Mutations in a nanobody against a DUF4192 family protein

The surface covered here is a mostly helical face of a DUF4192 family protein from an Actinomycetota bacterium. It offers a band of acidic and polar residues, a greasy groove between helices, and a loop near the chain's end that carries an exposed phenylalanine. The binder is a nanobody, and both chains are numbered sequentially as shown. The structures and effects below all come from a structure prediction model's view of the interface; no experiment has confirmed any of them.

Target sequence: MARLDSHPLPEVELEANERILTAAELIDVISTWYRTPLSGSQIVSIAAALTDPELRNELEYELFDSIAGVLTKPDRLRTAAENLRRCAVSLPNNSAAMSYGVLAFCYWNLGDWVLAQIAATKSLALDSSNSPARLTNRLLQQQIDPVTARSQIFTNAA
Starting nanobody sequence: QVQLVESGGGLVQAGGSLRLSCAASGATSSLAAVTWFRQAPGKEREFVAAVLLRSGSTTYLPSVKGRFTISRDNAKNTVYLQMSSLKPEDTAVYYCGGIEGLLQLYGNVYDYWGQGTQVTVSS

Structure prediction before any mutation:
């Protein structure tokens, strides 16, 4: 056999009973505490939304916009991290890298750097180019905390 | 991918005004922020102003606050830097930088750069 038919990290495909989330729906489902596990449909819909740069930016803005001077409260961020963890561990490997990448950044912001490193490592093993995971890994290696990182935005652009 | 092109630079007397433009083309829906930097001869590149494209939130270098205004026109995919009360120390090449994804601001690594536009303020 001369060639393998494979792709790095294919996009998640929606089934007929699944739809594209709006930004508001994505933010709500990620940020809401659930007694029961997320449904398979919710997990796939979140994963699909995270591959869309516009929707991912809306979530990231809501959780991490430090230019506006307000991060979301730690309890909300812990809830978001748990829902992202549930997504990441339930997805096929070829669809989980972004969930792990954003999860790593959540953990870094929360001060749980052991879990941040684990999530970043898993994301990079699945997709070595995952931007949230590469960023989180760099911040951890340089021992930069979230307060310091926010104070340094724009100071030394490369 | 995105291309950024600056325009609007030139020679102006102290106290004067200029408006710089940073026009974006290509896959612009992925941009989270546009930032103006400047570099004077013999100096390091210096942050000037930034705007988040979705929220419109802005921030400024303290020495230009009140004199410069960054704004966006999302319909035209263009970010402007309105410069007023210009001083000789504002003389520099001005660059716009673009970054995908909000999280990448924490890394201070810009995905796209324009080629720059010269601003010269004479006394």
């Amino acid at each position: 056999m001369a060639r393998l038919d494979s792709h790095p990290l294919p996009e998640v495909e929606l089934e007929a009973n699944e739809r594209i989330l709006t930004a508001a729906e994505l933010i709500d489902v990620i940020s809401t505490w659930y007694r029961t596990p997320l449904s398979g449909s919710q997990i796939v819909s979140i994963a699909a939304a995270l591959t869309d740069p516009e929707l991912r930016n809306e979530l990231e803005y809501e959780l991490f916009d430090s230019i506006a001077g307000v991060l979301t409260k730690p309890d909300r961020l812990r809830t978001a991290a748990e829902n992202l963890r549930r997504c990441a561990v339930s997805l096929p490997n070829n669809s989980a890298a972004m969930s792990y990448g954003v999860l790593a950044f959540c953990y870094w912001n929360l001060g749980d750097w052991v879990l941040a490193q684990i999530a970043a490592t898993k994301s990079l093993a699945l997709d070595s180019s995952n931007s949230p995971a590469r960023l989180t890994n760099r911040l951890l290696q340089q021992q930069i905390d979230p307060v310091t990182a926010r104070s340094q935005i724009f100071t030394n652009a490369a | 991918q995105v291309q950024l092109v600056e325009s609007g630079g030139g020679l102006v007397q102290a106290g004067g005004s200029l408006r710089l433009s940073c026009a974006a083309s290509g896959a612009t829906s992925s941009l989270a922020a546009v930032t103006w930097f400047r570099q004077a001869p013999g100096k390091e590149r210096e942050f000037v102003a930034a705007v988040l494209l979705r929220s419109g939130s802005t921030t400024y270098l303290p020495s230009v606050k009140g004199r410069f205004t960054i704004s966006r026109d999302n319909a035209k995919n263009t970010v402007y830097l309105q410069m007023s009360s210009l001083k000789p120390e504002d003389t520099a090449v001005y660059y716009c930088g673009g970054i995908e994804g909000l999280l990448q601001l924490y890394g201070n690594v810009y995905d796209y750069w324009g080629q720059g536009t010269q601003v010269t303020v004479s006394s």

In the starting design, the binder's CDR3 did most of the work. Its L102 and L103 lay against target E60 and F64, Y106 met target F105, W108 and R150, and L105 rested on target F154. In CDR2, binder R54 formed a salt bridge with target E58. This design was the first reference, and each mutant was compared with the best design up to that point.

1. The first mutant carried Y to F at position 110, late in CDR3. From what the model said, this mutation would likely diminish binding, and by a large margin. In the reference, Y110 packed against target A157 in the end loop. The mutant could not be placed with confidence, so its contacts cannot be read. The mutation removes only a hydroxyl, and the reference showed no hydrogen bond from it to the target, so the contacts do not explain the size of the loss.

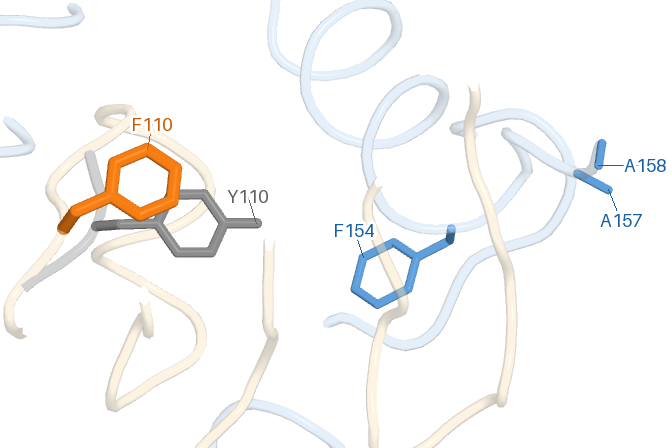
Close-up of Y110F, with the old side chain in gray, the new one in orange and target residues F154, A157 and A158 in blue. Throughout, dashed lines are the polar contacts of just the one model drawn; the description keeps to bonds found in a majority of the models.

2. The next mutant carried G to S at position 101, near the start of CDR3. Carrying it, the binder was predicted to attach to the target with about equal firmness, so the reference stayed. G101 had only grazed target N57 and E60, whereas S101 hydrogen-bonded to E60. Binder S30 also gained contact with target P53 and a backbone hydrogen bond to N57. Serine's small polar side chain suits this acidic patch, but the added contacts brought no clear predicted gain.

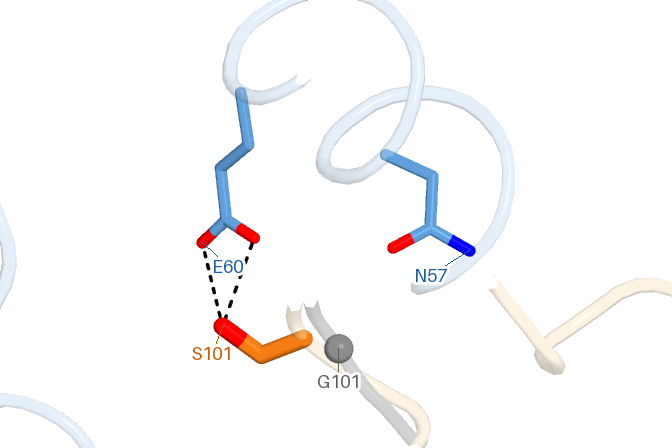
Close-up of G101S beside target residues N57 and E60.

3. At position 102 in CDR3, the mutation was L to A. In a word, the predicted effect was neutral, and the reference was kept. L102 had packed on target E60, Y61 and F64, with its backbone hydrogen-bonded to N57. A102 kept the backbone bond and the contacts with E60 and Y61, losing only F64. The likely reason for the small effect is that much of this residue's contribution comes from its backbone, which the mutation leaves in place.

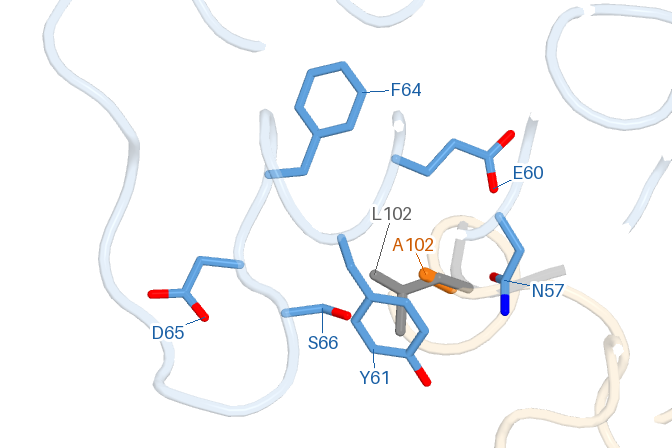
Close-up of L102A near target residues N57, E60, Y61 and F64.

4. Position 110 was changed again, this time Y to Q. Within the binder, this change was predicted to decrease affinity for the target, a plain loss that left the reference in place. Q110 held no lasting contact with the target, and the neighboring binder residue W113 also came away from target A157. A new contact between binder E100 and target P53 did not make up for this. Glutamine lacks an aromatic ring, which probably makes it a poorer partner for the nonpolar A157.

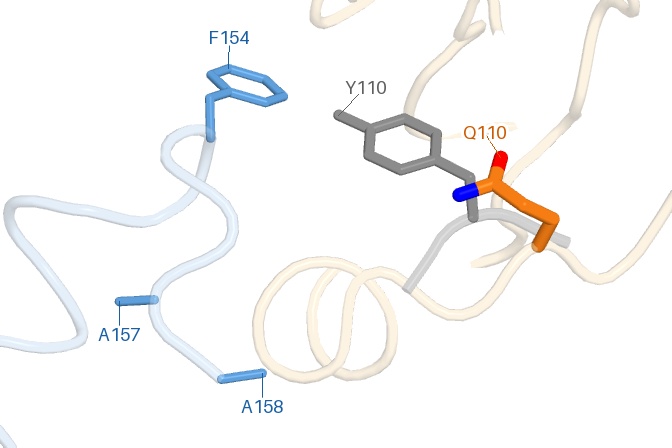
Close-up of Y110Q near target residues F154, A157 and A158.

5. Three CDR3 mutations came together: L to Y at position 103, L to N at 105 and G to Y at 107. Set against the reference, this variant was predicted to be a far weaker binder. L103 had sat among target E60, F64, F105 and P132, L105 had packed on F154, and G107 had lain close to L135 and R138. The model settled on no reliable placement for the mutant. Two bulky rings and a polar side chain entered at once, so the loss cannot be assigned to any one of them.

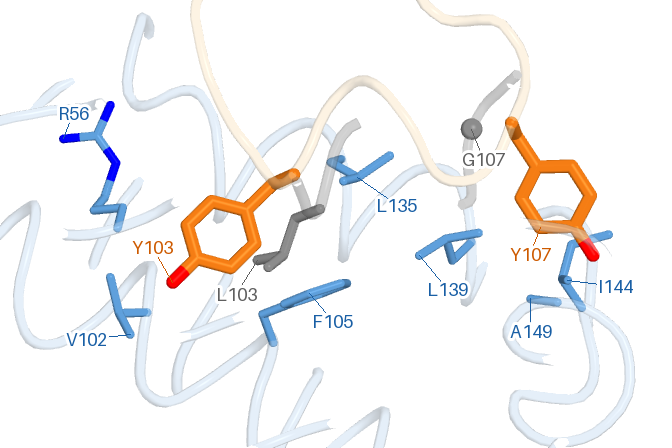
Close-up of L103Y and G107Y with target residues including F105, L135, L139 and A149.

6. This mutant combined A to L at position 33 in CDR1 with Y to F at 106 and V to E at 109, both in CDR3. After these mutations, the binder was predicted to hold the target far more loosely than the reference did. Y106 had packed on target F105, W108 and R150; V109 had only skimmed R138, and A33 had no steady contact. No trustworthy arrangement emerged for the mutant, and the reference contacts do not show which change did the harm.

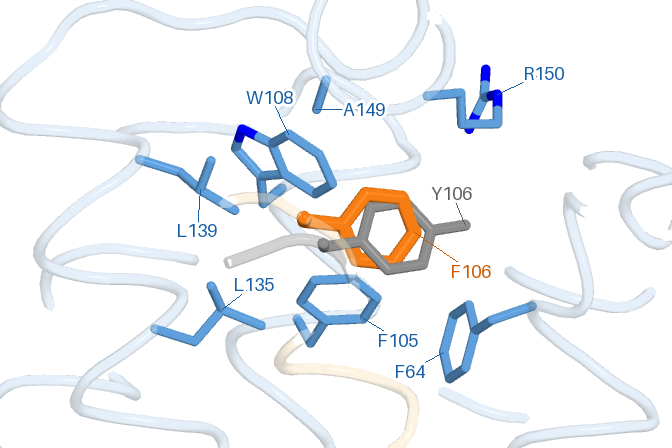
Close-up of Y106F, laid onto the earlier design's pose, with target residues including F105, W108 and R150.

7. Here L to F at position 103 was tested alone. From what the model said, it would likely diminish binding severely. The reference leucine filled a spot bordered by target E60, F64, F105 and P132. With phenylalanine there, the predicted complex lost its confident placement. A plausible reading is that the larger, flat ring does not fit where leucine did, although the new contacts cannot be inspected.

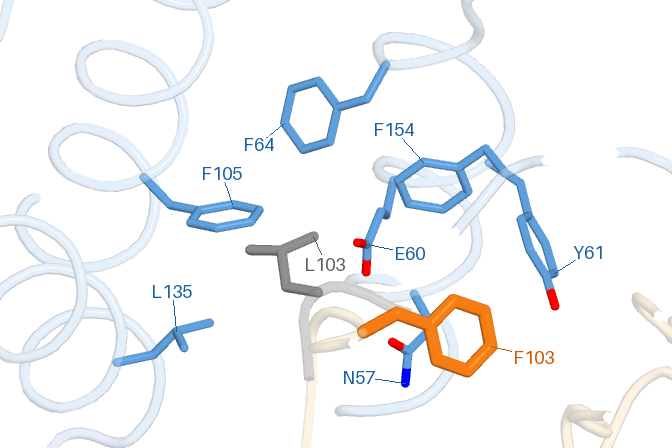
Close-up of L103F near target residues E60, F64 and F105.

8. The next mutant joined L to W at position 52 in CDR2 with L to V at 102 and Y to D at 106 in CDR3. Carrying all three, the binder was predicted to attach much less firmly. L52 had packed on target Y61 and I67, and Y106 on F105, W108 and R150. The mutant's position on the target was too uncertain to read. Aspartate would put a charge beside the aromatic F105 and W108, a likely poor match, but the trio does not isolate its effect.

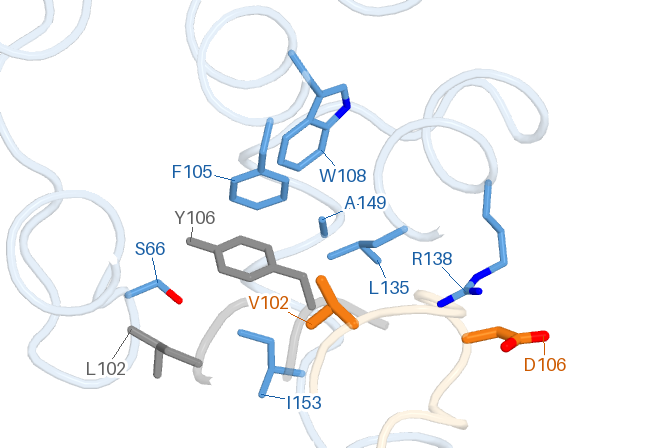
Close-up of Y106D and L102V, laid onto the earlier design's pose, with target residues including F105, W108 and L135.

9. This mutant carried S to R at position 30 in CDR1, L to Y at 103 and G to A at 107. In a word, the prediction was much worse. S30 had only brushed target N57, while L103 sat in its groove by F64 and F105. Again the model could not place the complex confidently. The larger ring at 103 may have contributed, in keeping with the loss from phenylalanine alone, but the shares of the other two mutations remain unknown.

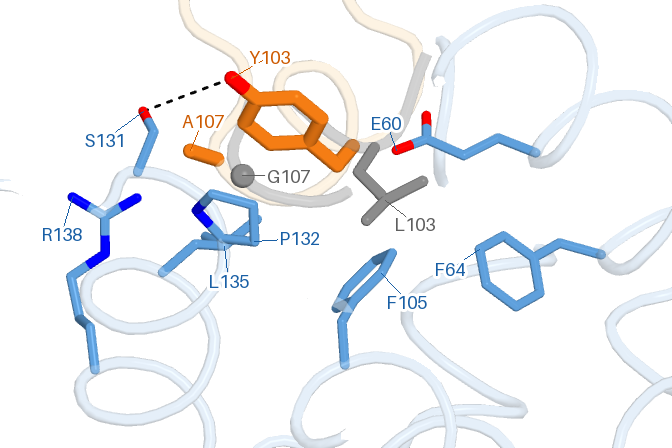
Close-up of L103Y and G107A near target residues F64, F105, L135 and R138.

10. At position 59 in CDR2, the mutation was T to F. Within the binder, this change was predicted to increase affinity for the target, a plain gain, and the mutant became the new reference. Both T59 and F59 packed on target F154. The backbone of binder R45 also gained a hydrogen bond to N156. The likely advantage is that a large aromatic side chain offers F154 more nonpolar surface than threonine does.

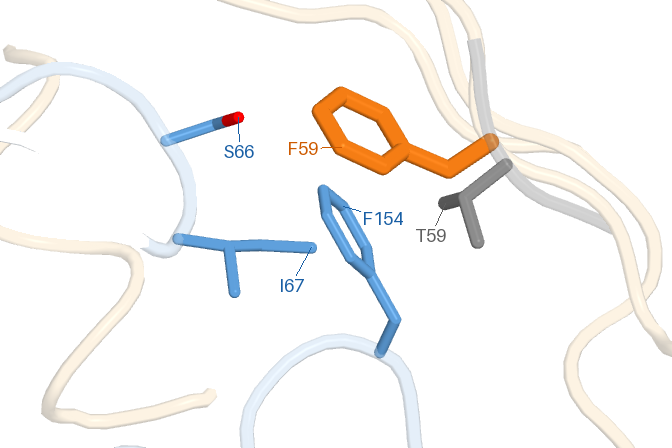
Close-up of T59F near target residues S66, I67 and F154.

11. On the F59 background, three mutations were combined: S to Y at position 55 in CDR2, with L to V at 102 and N to L at 108 in CDR3. Set against the reference, this variant was predicted to be a weaker binder. Y55 and V102 kept the contacts of the residues they replaced. N108 had hydrogen-bonded to target T155 and the backbone of Q152, whereas L108 only skimmed the end loop. Binder R54 also lost its packing on E58. Leucine's side chain cannot make those hydrogen bonds, which may account for part of the loss.

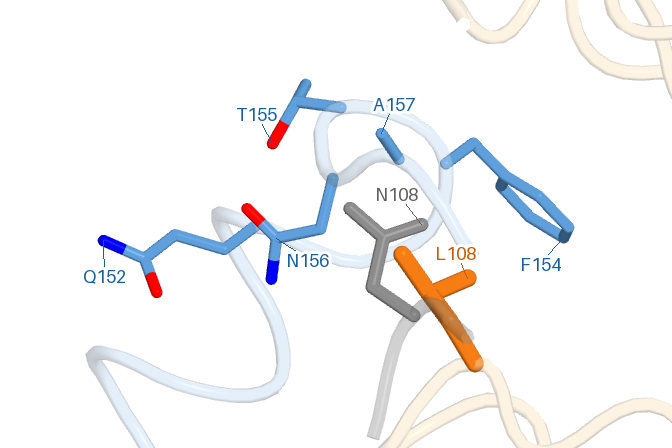
Close-up of N108L near target residues Q152, F154, T155 and A157.

12. L to V at position 102 was then tried alone. After this mutation, the binder was predicted to hold the target about as tightly as the reference did, so nothing was carried forward. V102 still packed on target E60 and F64, lost Y61, and moved its backbone hydrogen bond from E60 to N57. Valine is nonpolar like leucine, which probably explains the tolerance. It also suggests that V102 was not the main cause of the preceding mutant's loss.

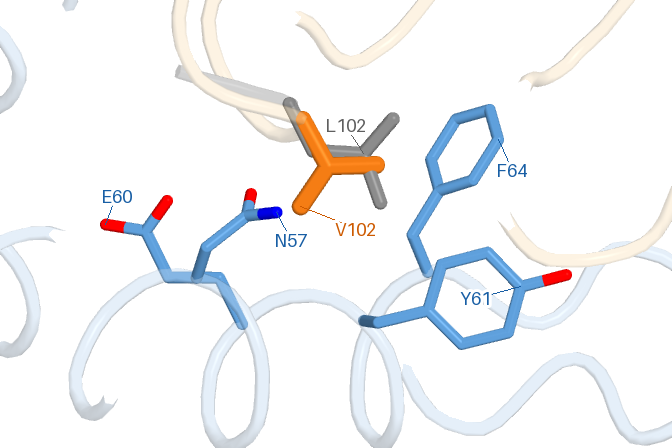
Close-up of L102V near target residues N57, E60, Y61 and F64.

13. This mutant carried S to N at position 55, L to V at 102 and L to R at 105. From what the model said, the set would likely diminish binding greatly. R105 formed a salt bridge with target D65 and still packed on F154. However, N55 lost its hold on Y61, and binder Q104 lost both its hydrogen bond to the backbone of S131 and its contact with L135. The new charge pairing evidently did not offset the rest. V102 alone had been neutral, so suspicion falls on N55, R105 or their combination.

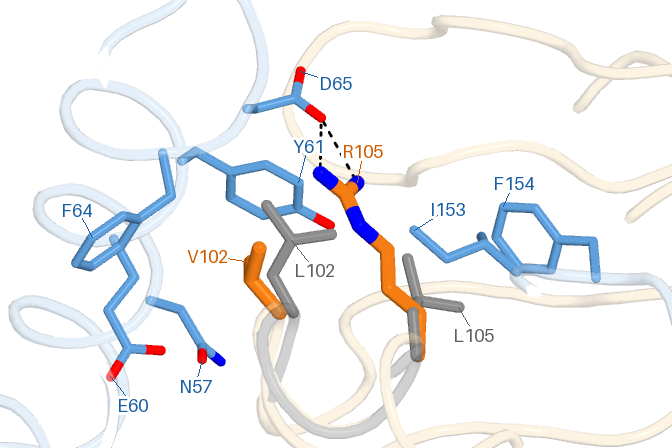
Close-up of L102V and L105R near target residues E60, Y61, D65 and F154.

14. The mutation here was Q to M at position 104 in CDR3. Carrying it, the binder was predicted to attach far less firmly. Q104 had packed on target S131 and L135, and its side chain had hydrogen-bonded to the backbone of S131. Methionine's side chain cannot replace that bond, a possible part of the loss. The mutant's placement was not dependable, so the contacts cannot settle the matter.

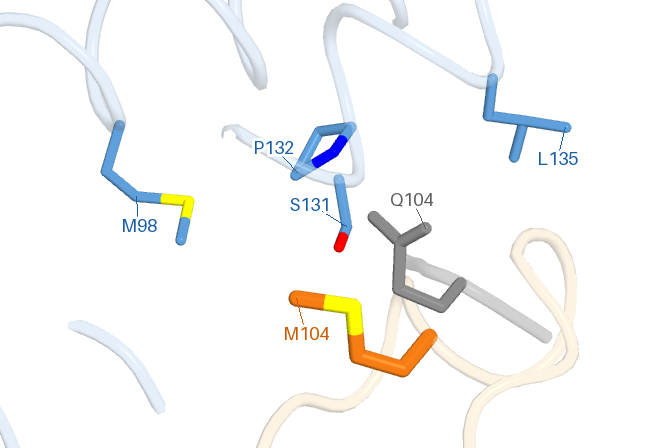
Close-up of Q104M near target residues M98, S131, P132 and L135.

15. Three mutations came together: S to Y at position 55, Q to M at 104 and N to L at 108. In a word, the prediction was better, and this mutant became the new reference. The binder shifted on the target. Y55 packed on Y61, D65 and I67 and hydrogen-bonded to D65; M104 packed on S131, P132 and L135; and L108 packed on F154. The backbone of binder S29 gained hydrogen bonds to E54 and N57. Q104M alone had fared badly, and Y55 with L108 had lost ground alongside V102. The benefit therefore seems to belong to the combination in its shifted pose, not to any single mutation.

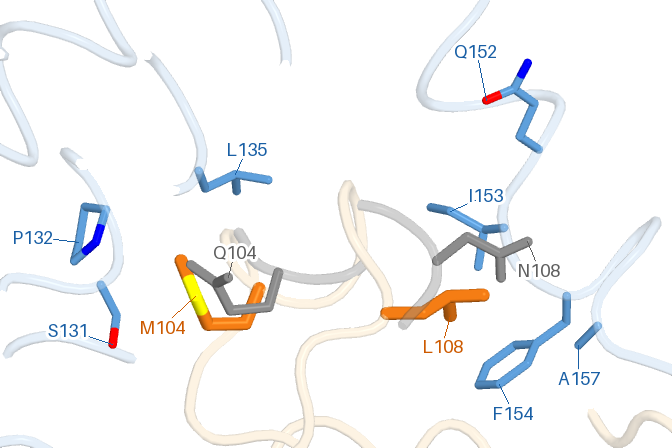
Close-up of N108L and Q104M near target residues P132, L135, F154 and A157.

16. At position 107 in CDR3, the mutation was G to L. Within the binder, this change was predicted to decrease affinity for the target sharply. G107 had made a backbone hydrogen bond to target R138. With leucine the model no longer found a convincing pose, so the fate of that bond is unknown. Glycine has no side chain, and the likely problem is a lack of room for a bulky one here.

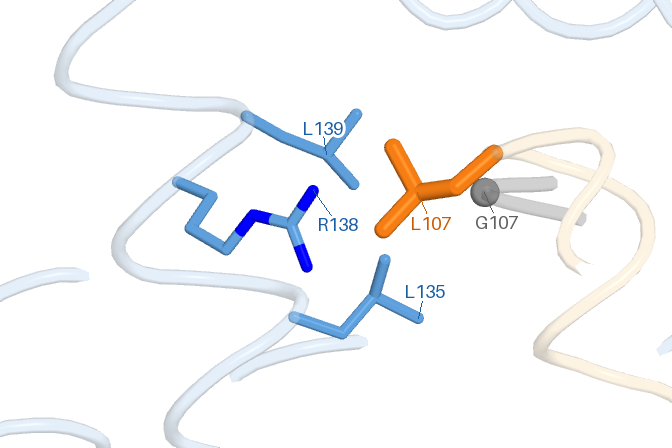
Close-up of G107L near target residues L135, R138 and L139.

17. The last mutant carried L to N at position 108, restoring the original residue within the newer background. Set against the reference, it was predicted to be a far weaker binder. N108 regained a hydrogen bond to the backbone of target Q152 but lost its packing on F154. The pose shifted, and binder A27 and S29 lost contacts with E54. Nonpolar leucine probably suits F154 better than polar asparagine in this pose, though the starting design had accommodated asparagine in its own.

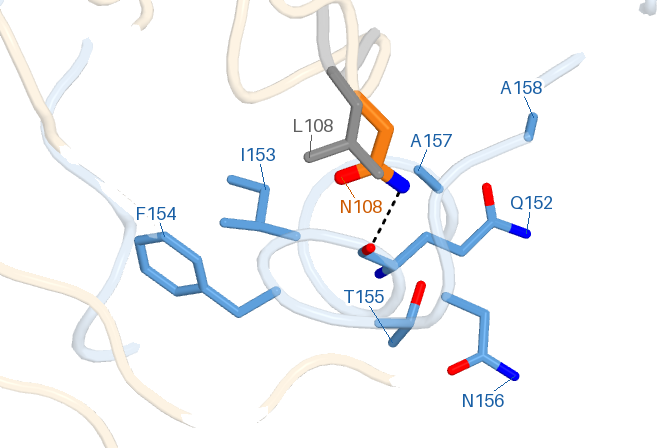
Close-up of L108N near target residues Q152, F154, T155 and A157.

The overall best design was therefore the mutant with Y55, F59, M104 and L108, predicted to bind far better than the starting nanobody.

Final nanobody sequence: QVQLVESGGGLVQAGGSLRLSCAASGATSSLAAVTWFRQAPGKEREFVAAVLLRYGSTFYLPSVKGRFTISRDNAKNTVYLQMSSLKPEDTAVYYCGGIEGLLMLYGLVYDYWGQGTQVTVSS

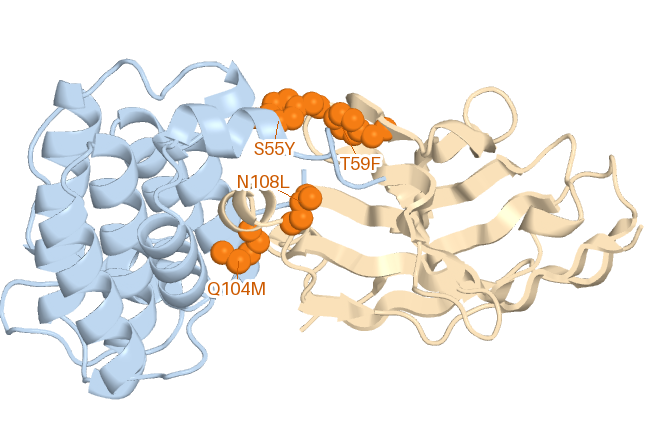
The whole final complex, with the target in pale blue, the binder in pale orange and the side chains that differ from the start shown as orange spheres.

For this target, the predictions favor a nonpolar cluster around F154. In the final design, binder F47, A50, L52, F59, L105 and L108 all packed there, and F59 is the clearest single improvement. They also favor leucine at 103, in the groove formed by E60, F64, F105 and P132. Phenylalanine failed there alone, and tyrosine appeared only in failing combinations. Position 102 is forgiving: alanine and valine were both neutral alone.

Y110 is best kept, since both phenylalanine and glutamine were predicted to weaken binding. Glycine is the safest choice at 107: leucine failed alone, while tyrosine and alanine appeared only in losing sets. Y106 also merits keeping, as it packed on F105 and W108 and hydrogen-bonded to S66, though its replacements were never tested alone. On the polar side, binder R54 paired with E58, E100 with R56, and Y55 with D65.

Residues 55, 104 and 108 are best treated as a linked set, because M104 and L108 looked favorable only in the shifted pose. The main things to avoid are extra bulk at 103 or 107 and the assumption that a new salt bridge will pay for lost packing, as the R105 mutant cautions without proving.